The target is a metallo-beta-lactamase domain-containing protein from Myxococcales, possibly a single domain of it. The binding site spans helices and loops and mixes hydrophobic side chains with charged ones, mostly basic. The binder is a nanobody, and residues are numbered sequentially along each chain rather than by an antibody scheme. All structures and binding outcomes here are computed predictions, not measurements.

Target sequence: MSGAKVKAPRKGFSEWTVVGEPSLDRVGHRLWLIKGYVPGMQLGRWMAVARREDGSLVIHNPVALPEAEMSCIDEWGPVGVIVVPNRFHRLDAAPFHQRYPKAKVVCPAGARAKVEEVVPVDLVYGELEADAVVSLRHVAGLDDSEGVMTVHDEDGTTLVLNDLLFNMEHGKGLAGLVFRVLGSTGGPRVTRLFKMLALKDKTALREALRSLADTEDLVRVVPGHGRIIDEDPAGTLRAVAERL

Starting nanobody: QVQLQESGGGLVAAGGSLRLSCAASGNTFGIVIMGWYRQAPGKERELVASIFFNGLTIYADSVKGRFTISRDNAKNTVYLAMASLKPEDTAVYYCAAGDADDYYGILAGVDPFAYWGQGTQVTVSS

Here is the predicted structure of the unmutated complex.
């Protein structure tokens, strides 16, 4: 019964709300990925939990899990940072802030006003001191509305993106038609909707995507929605940049 | 909060034309999509046409080629030009608007709208 019984609230949840049956995958020694769901929709979403050199955790795009899975996260390390990665992905920000009141809340600079409607923001991207494992940077061309979390792990580097990149298949029915019209499905892409809402400088974004494709030891790209990109992630980012 | 005011409905003979208007007022800064739905008696409300702030449009198959949606961004007003009207177009027509805070609804494209007008009756006589 994933998501059909609970509507997405406009300003996010005010209390801990587990939607559907989220699943946790320990994809590396320093990175866990959680597939969650948007309430009332067939749309998945990704939370990434990265463990820094000092053992503290960075939670990117919070997704509330059942207590058993949250206990696994709590045992992995103290939560030091909660990242709200754009102005749209605020759904679980307030519940995570309540659960981890000592964690710093970080968002892109261009998202700050909207994120502050639901939680206090301590820092923006670039102000959080990077370590050898985790960094947060704005992606050019978006007026600082989104960025990338880079996670260096033993098996290679993962880029964690958000709505900048979708990797969804075409769906059926009227909803599938609307997604196709909005350019949201059909494989890895910057959607037409994202371009309308966030894109300010196409040339700068294309160059930024090509630079991300040149990331040393790149083994994985996590999109905002859809399947993880782990087959030729560099080639995929270059193709997305070309089609921009 | 956003208020939507429809106008332009009425009675028209089959084959005729009408032009509906919907003016948005209030806090309209974040409005990214506006559109028209209709509901005939005993039927579910259905999408007629929608338009994004950049001019991208979506039409229901039943109205393609006959209806045209357009937007005056300076006035925050959307228009529905209806031509070649048929008795089956008889319905209450509702203006709707959605903003960026309704992002998940906009992504689904099925019900992205947080704001609704009170409706205007269109009656097409045979």
């Amino acid at each position: 019964m994933s998501g059909a019984k609970v509507k997405a609230p406009r300003k996010g949840f005010s209390e801990w709300t587990v939607v559907g049956e989220p699943s946790l995958d320990r994809v590396g020694h320093r990175l866990w990925l959680i597939k969650g769901y948007v309430p009332g929709m067939q749309l998945g979403r990704w939370m990434a939990v990265a463990r820094r050199e000092d053992g503290s955790l960075v939670i990117h795009n919070p997704v509330a899990l059942p207590e058993a899975e949250m206990s696994c996260i709590d045992e992995w390390g103290p939560v030091g940072v909660i990242v709200v990665p754009n102005r749209f992905h605020r759904l679980d920000a307030a519940p995570f802030h309540q659960r981890y009141p000592k964690a710093k809340v970080v968002c892109p600079a261009g998202a700050r006003a909207k994120v502050e409607e639901v939680v206090p923001v301590d820092l923006v991207y670039g102000e959080l001191e990077a370590d050898a494992v985790v960094s947060l940077r704005h992606v050019a061309g978006l007026d600082d509305s989104e960025g990338v979390m880079t996670v260096h792990d033993e098996d290679g580097t993962t880029l964690v993106l958000n709505d900048l990149l979708f990797n969804m298949e075409h769906g059926k029915g009227l909803a599938g038609l609307v997604f196709r019209v909005l350019g949201s499905t059909g494989g890895p892409r910057v959607t037409r909707l994202f371009k309308m809402l966030a894109l300010k400088d196409k040339t700068a974004l294309r160059e930024a995507l090509r630079s991300l494709a040149d990331t040393e030891d790149l083994v994985r790209v996590v999109p905002g929605h859809g399947r993880i990109i782990d087959e030729d992630p560099a080639g995929t980012l270059r193709a997305v940049a070309e089609r921009l | 909060q956003v208020q939507l005011q429809e106008s332009g409905g009425g009675l028209v003979a089959a084959g005729g034309s009408l032009r509906l208007s919907c003016a948005a007022s209030g806090n309209t800064f974040g409005i990214v999509i506006m559109g028209w739905y209709r509901q005939a008696p005993g039927k579910e409300r259905e999408l007629v046409a929608s338009i994004f702030f950049n001019g991208l449009t979506i039409y229901a198959d039943s109205v393609k080629g006959r209806f045209t949606i357009s937007r005056d961004n300076a006035k925050n007003t959307v228009y529905l030009a209806m031509a070649s009207l048929k008795p089956e177009d008889t319905a209450v027509y509702y203006c709707a608007a959605g903003d960026a805070d309704d992002y998940y609804g906009i992504l689904a494209g099925v019900d992205p709208f947080a704001y609704w007008g009170q409706g205007t009756q269109v009656t097409v006589s045979s």

Each trial changes the binder and is compared with the current lead, the best design so far.

Trial 1. What happens when Y104F removes the hydroxyl from a CDR3 tyrosine lying against target A8, V38, M41 and L91?

Result: Predicted affinity is much lower, and the change is dropped. The variant cannot be placed reliably on the target. The tyrosine's nonpolar contacts do not explain so large a loss.

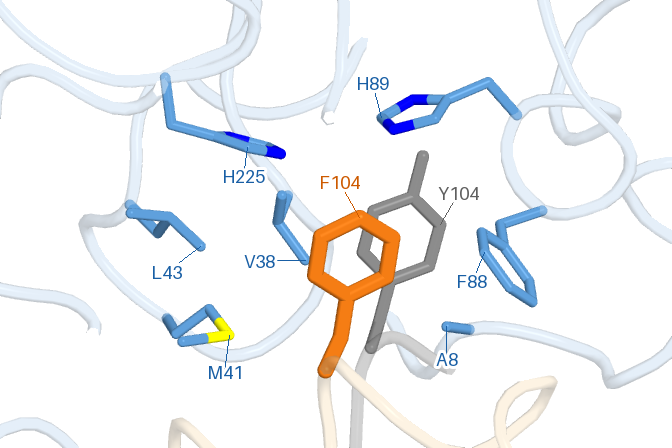
Y104F near target V38, M41 and H89, with the old side chain gray, the new one orange and target residues blue. Throughout, dashed lines are the polar contacts of just the one model drawn; the text counts only contacts that most of the models share.

Trial 2. What does A108G do, deleting a CDR3 methyl group that rests on target M41?

Result: Predicted binding is about the same, so the lead stands. Glycine only grazes target M41, A175, V178 and F179, while binder L56 loses target R192 and binder D102 loses its salt bridge to target R10. The methyl seems dispensable here.

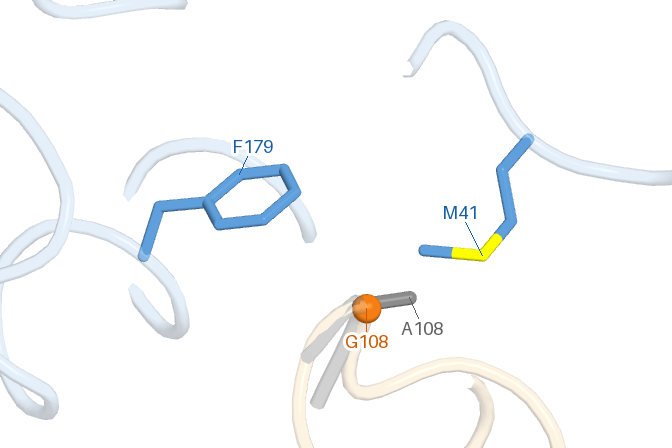
A108G beside target M41 and F179.

Trial 3. How does L56I/Y104V fare, altering a CDR2 leucine against target R192 and the tyrosine against target A8, V38, M41 and L91?

Result: The pair falls far behind in the prediction and is dropped, with no dependable binding pose. Valine may be too small to replace the ring, but the two changes cannot be separated.

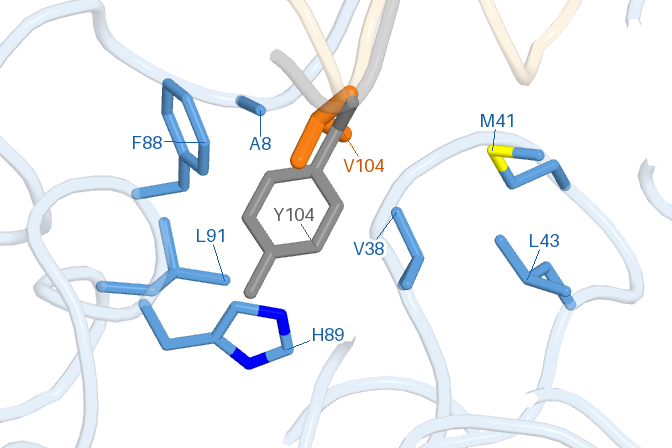
Y104V amid target V38, M41, F88 and L91.

Trial 4. What follows from A100D, which puts an acid where a CDR3 alanine brushes target F88?

Result: The variant is predicted to bind more tightly and becomes the current lead. Binder D100 forms a salt bridge with target R87, and neighboring D101 now rests against target R10. The gain probably comes from pairing a positive charge that alanine could not use.

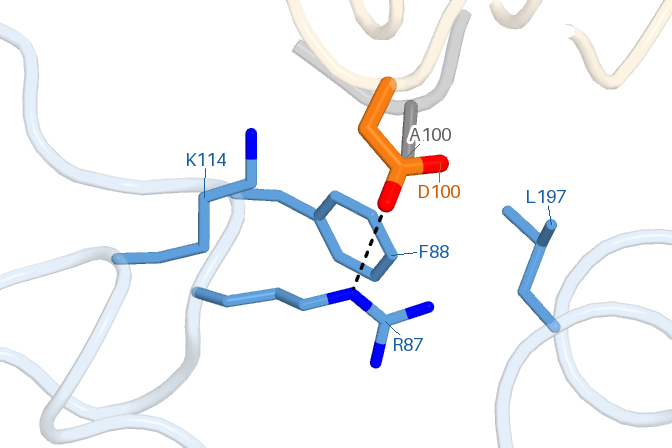
A100D near target R87, F88 and K114.

Trial 5. What is the effect of D100P/A108G, replacing the aspartate paired with target R87 and the alanine on target M41?

Result: It is predicted to diminish binding sharply and is discarded. No trustworthy pose emerges. A108G alone was neutral earlier, so suspicion falls on proline, which has no charge and restricts the backbone.

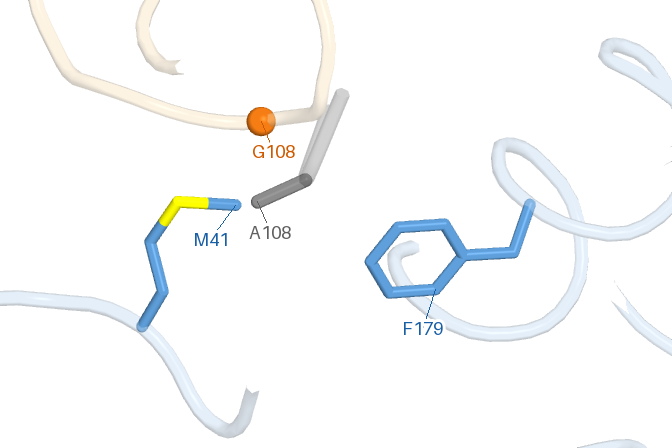
A108G next to target M41 and F179.

Trial 6. How does F52V/D101L compare? Binder F52, in CDR2, contacts target L182 and M196. Binder D101 forms salt bridges with target R10, K11, R90 and K114, though it sits near the like charge of E117.

Result: Predicted affinity is far lower, and the lead stays. The model finds no convincing placement. Losing either the aromatic ring or the well-paired acid could be responsible.

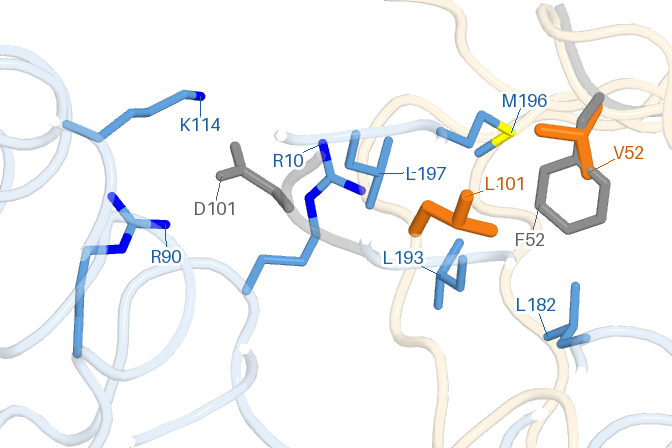
F52V/D101L laid onto the earlier design's pose, with target R10, R90, K114, L182 and M196.

Trial 7. What does Y115D do at the end of CDR3, where tyrosine only skims target R10?

Result: The prediction hardly moves, and the change is not kept. Aspartate makes no lasting target contact, although binder A114 settles against target R10. An extra acid apparently offers little without a partner.

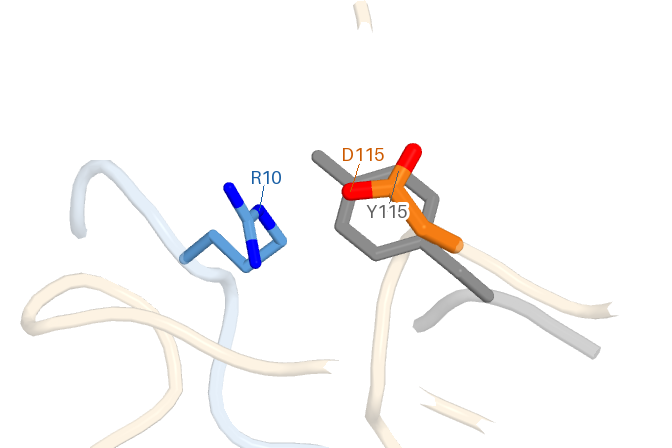
Y115D near target R10.

Trial 8. What about N54D, which gives a negative charge to a CDR2 position touching target M196?

Result: It comes out level in the prediction, leaving the lead unchanged. Binder D54 keeps the M196 contact and forms a salt bridge with target R192. Binder D111 also pairs with target K7, and binder A114 meets target R10. These added contacts leave the flat outcome unexplained.

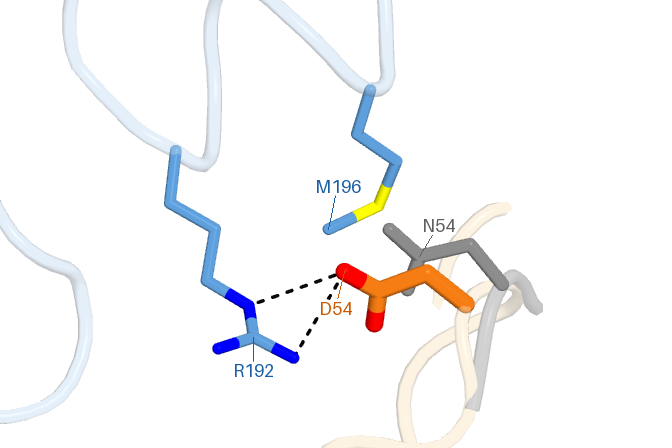
N54D with target R192 and M196.

Trial 9. How does F53K/Y104F perform? Binder F53, in CDR2, lies on target M196. In the current lead, binder Y104 contacts target A8, V38, H89 and L91 and hydrogen-bonds to H89.

Result: The pair comes out ahead in the prediction and becomes the current lead. Binder K53 still touches target M196, presumably through its hydrocarbon stem. Binder F104 gives up the hydrogen bond but adds target M41 and F88, while binder D111 and A114 reach target K7 and R10. Y104F alone fared badly in trial 1, so its effect may depend on D100 or K53. Neither change can take sole credit.

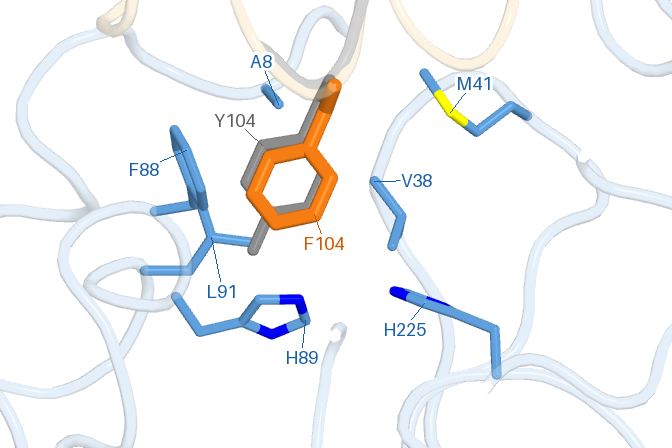
Y104F among target V38, M41, F88, H89 and L91.

Trial 10. What comes of L56E/Y115K, charging both a leucine now against target V181 and L182 and the tyrosine at the edge of target R10?

Result: This is expected to hurt greatly and is dropped. Binder E56 pairs with target R192 and touches M196 instead of its former neighbors. Binder K53 loses target M196, and binder K115 finds no stable partner. The salt bridge may be poor compensation for lost hydrophobic contact, though lysine near target R10 could also be unfavorable.

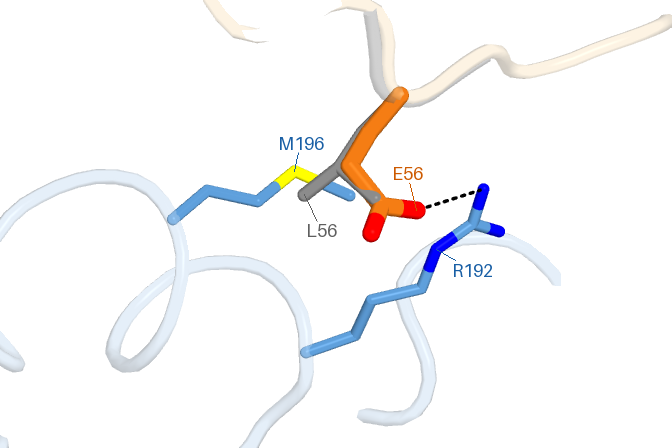
L56E with target R192 and M196, the old binder laid onto the new pose.

Trial 11. What does N54D do in the current lead, where the asparagine still touches target M196?

Result: It is predicted to boost binding and is carried forward. As in trial 8, binder D54 pairs with target R192 and retains M196. The difference is the F53K/Y104F background; perhaps the adjacent lysine makes an acid more favorable, but the contacts do not settle this.

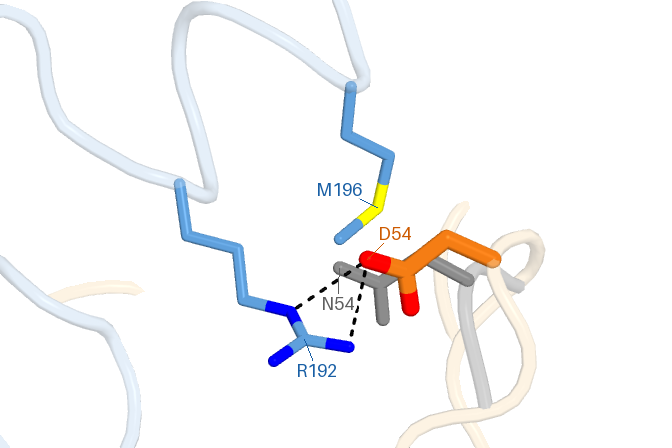
N54D beside target R192 and M196.

Trial 12. How does G105R/A108R fare, putting arginines at two small CDR3 residues, the glycine grazing target M41 and the alanine resting on it?

Result: The variant is predicted to bind far more weakly and is discarded. Binder R105 presses against the like-charged target R10. Binder R108 keeps target M41 and hydrogen-bonds to the backbone of G40, and binder V110 gains target L174. However, binder F104 loses target M41 and F88, and binder L107 loses target L43. Repulsion and added bulk probably unsettle the loop.

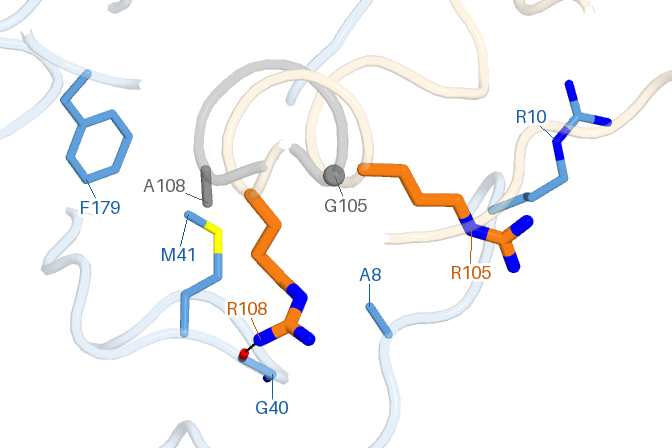
G105R/A108R near target R10, G40 and M41.

Trial 13. What happens with D100E/F113Y, lengthening the acid that pairs with target R87 and touches F88, and adding a hydroxyl to a CDR3 ring with no persistent target contact?

Result: Predicted affinity is essentially unchanged, and neither change is kept. Binder E100 holds the salt bridge but not the F88 contact, and binder Y113 stays unengaged. Preserving the charge seems sufficient here.

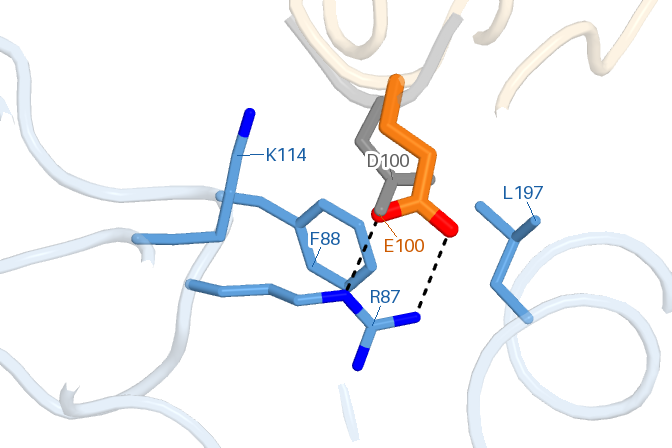
D100E near target R87 and F88.

Trial 14. What does D100I do, placing a hydrophobic side chain at the same position beside target R87 and F88?

Result: Predicted affinity is much lower, so aspartate stays. Isoleucine contacts target F88 and L197 but cannot pair with R87, and binder D101 loses its salt bridges to target K11 and R90. Together with the alanine, proline and glutamate variants, this suggests that charge matters more than nonpolar contact at position 100.

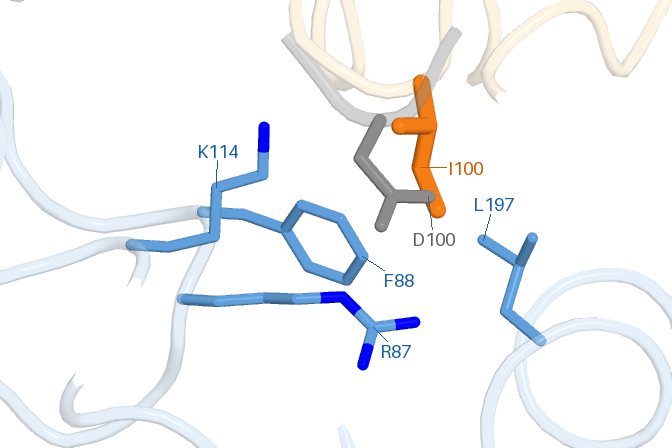
D100I with target R87, F88 and L197.

Trial 15. How does V32I/G109F compare, enlarging a CDR1 valine on target L197 and a CDR3 glycine that just reaches target V178?

Result: The pair is expected to help and becomes the current lead. Binder I32 keeps target L197, and binder F109 lies against target V178. Fuller coverage of these hydrophobic helix residues is a plausible reason, though neither change is tested alone.

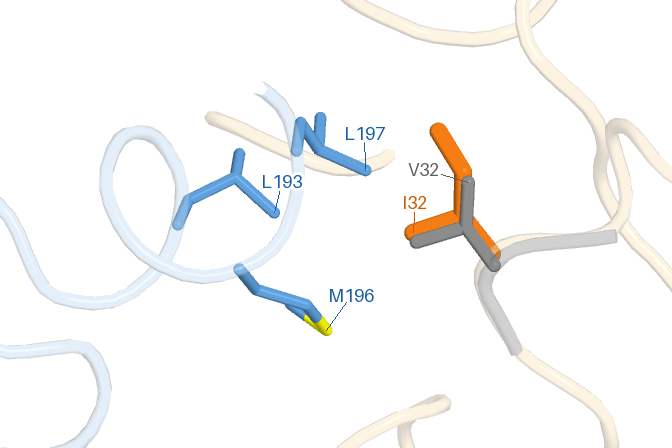
V32I near target L193, M196 and L197.

Trial 16. What follows from D100E/D111G, lengthening the acid at target R87 and F88 and removing a CDR3 acid paired with target K7?

Result: It comes out behind in the prediction and is dropped. Binder E100 keeps both contacts, but binder G111 makes none that last. Binder F104 and V110 lose target M41, and binder Y115 loses a hydrogen bond to target R10. Since D100E was tolerated in trial 13, losing the K7 salt bridge is the likelier cause.

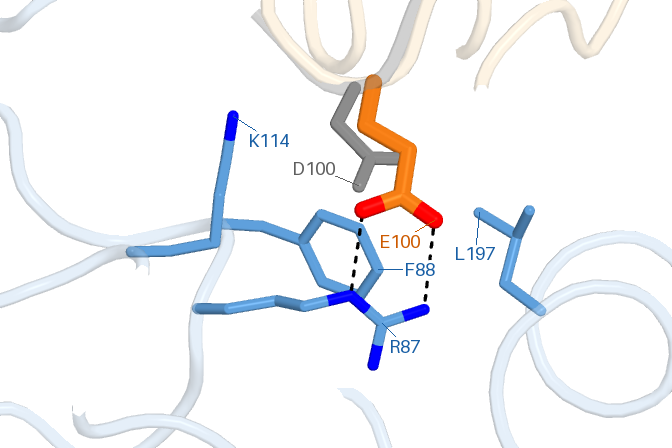
D100E beside target R87, F88 and K114.

Trial 17. What is the effect of D101W, putting a large ring in place of the acid paired with target R10, K11, R90 and K114 and close to E117?

Result: It is predicted to diminish binding greatly and is not kept. Tryptophan contacts target R10, K11, R90 and E117 but forms no salt bridges, while binder D100 picks up target K114. As trial 6 also hinted, this basic cluster appears to need a negative charge.

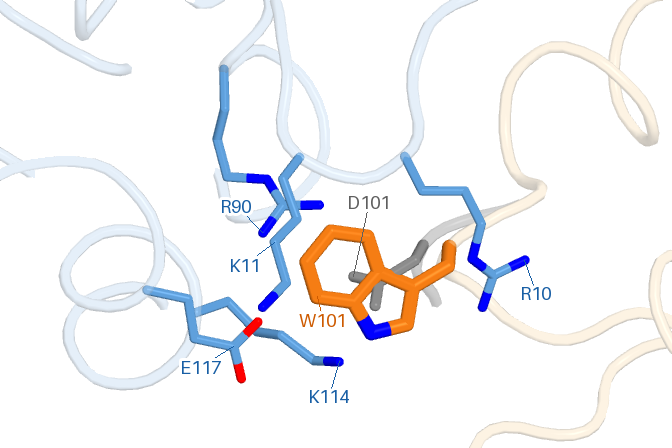
D101W among target R10, K11, R90, K114 and E117.

The best design is the lead from trial 15, carrying V32I/F53K/N54D/A100D/Y104F/G109F. Its predicted binding is far stronger than that of the starting nanobody, and its interface is modelled with confidence.

Final nanobody: QVQLQESGGGLVAAGGSLRLSCAASGNTFGIIIMGWYRQAPGKERELVASIFKDGLTIYADSVKGRFTISRDNAKNTVYLAMASLKPEDTAVYYCAAGDDDDYFGILAFVDPFAYWGQGTQVTVSS

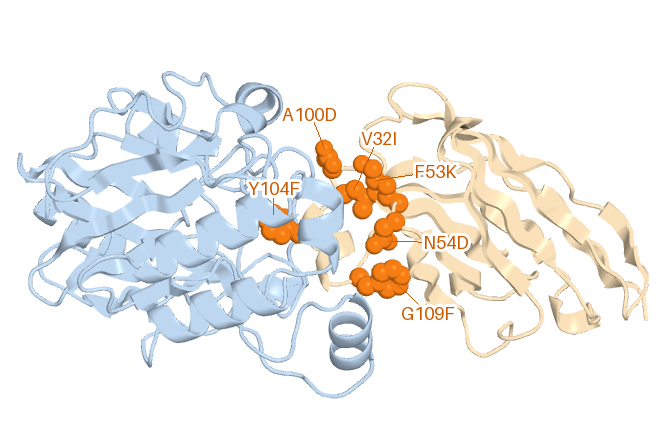
The final complex, with the target pale blue, the binder pale orange and side chains that differ from the start as orange spheres.

For this target, the predictions favor acids placed directly against its basic residues. The clearest cases are binder D100 with target R87 and binder D101 with target R10, K11, R90 and K114. Binder D111 pairs with target K7, and binder D54 with target R192, though D54 helps only in the later background. Binder D99 and D102 also pair with target R10 but are never varied.

The predictions also favor hydrophobic coverage: binder I32 on target L197, binder F52 and L56 around target L182, and binder F109 on target V178. Position 104 appears to suit an aromatic ring beside target V38 and L91, with the choice of tyrosine or phenylalanine depending on the rest of the binder. Binder Y103 and L107, both untested, sit against target L193, and Y103 also hydrogen-bonds to target D163.

The predictions argue against nonpolar replacements at binder positions 100 and 101. Less certainly, because the changes come in pairs, they discourage arginines at 105 and 108, shrinking the rings at 52 and 104, removing the acid at 111, and trading the leucine at 56 for a charge.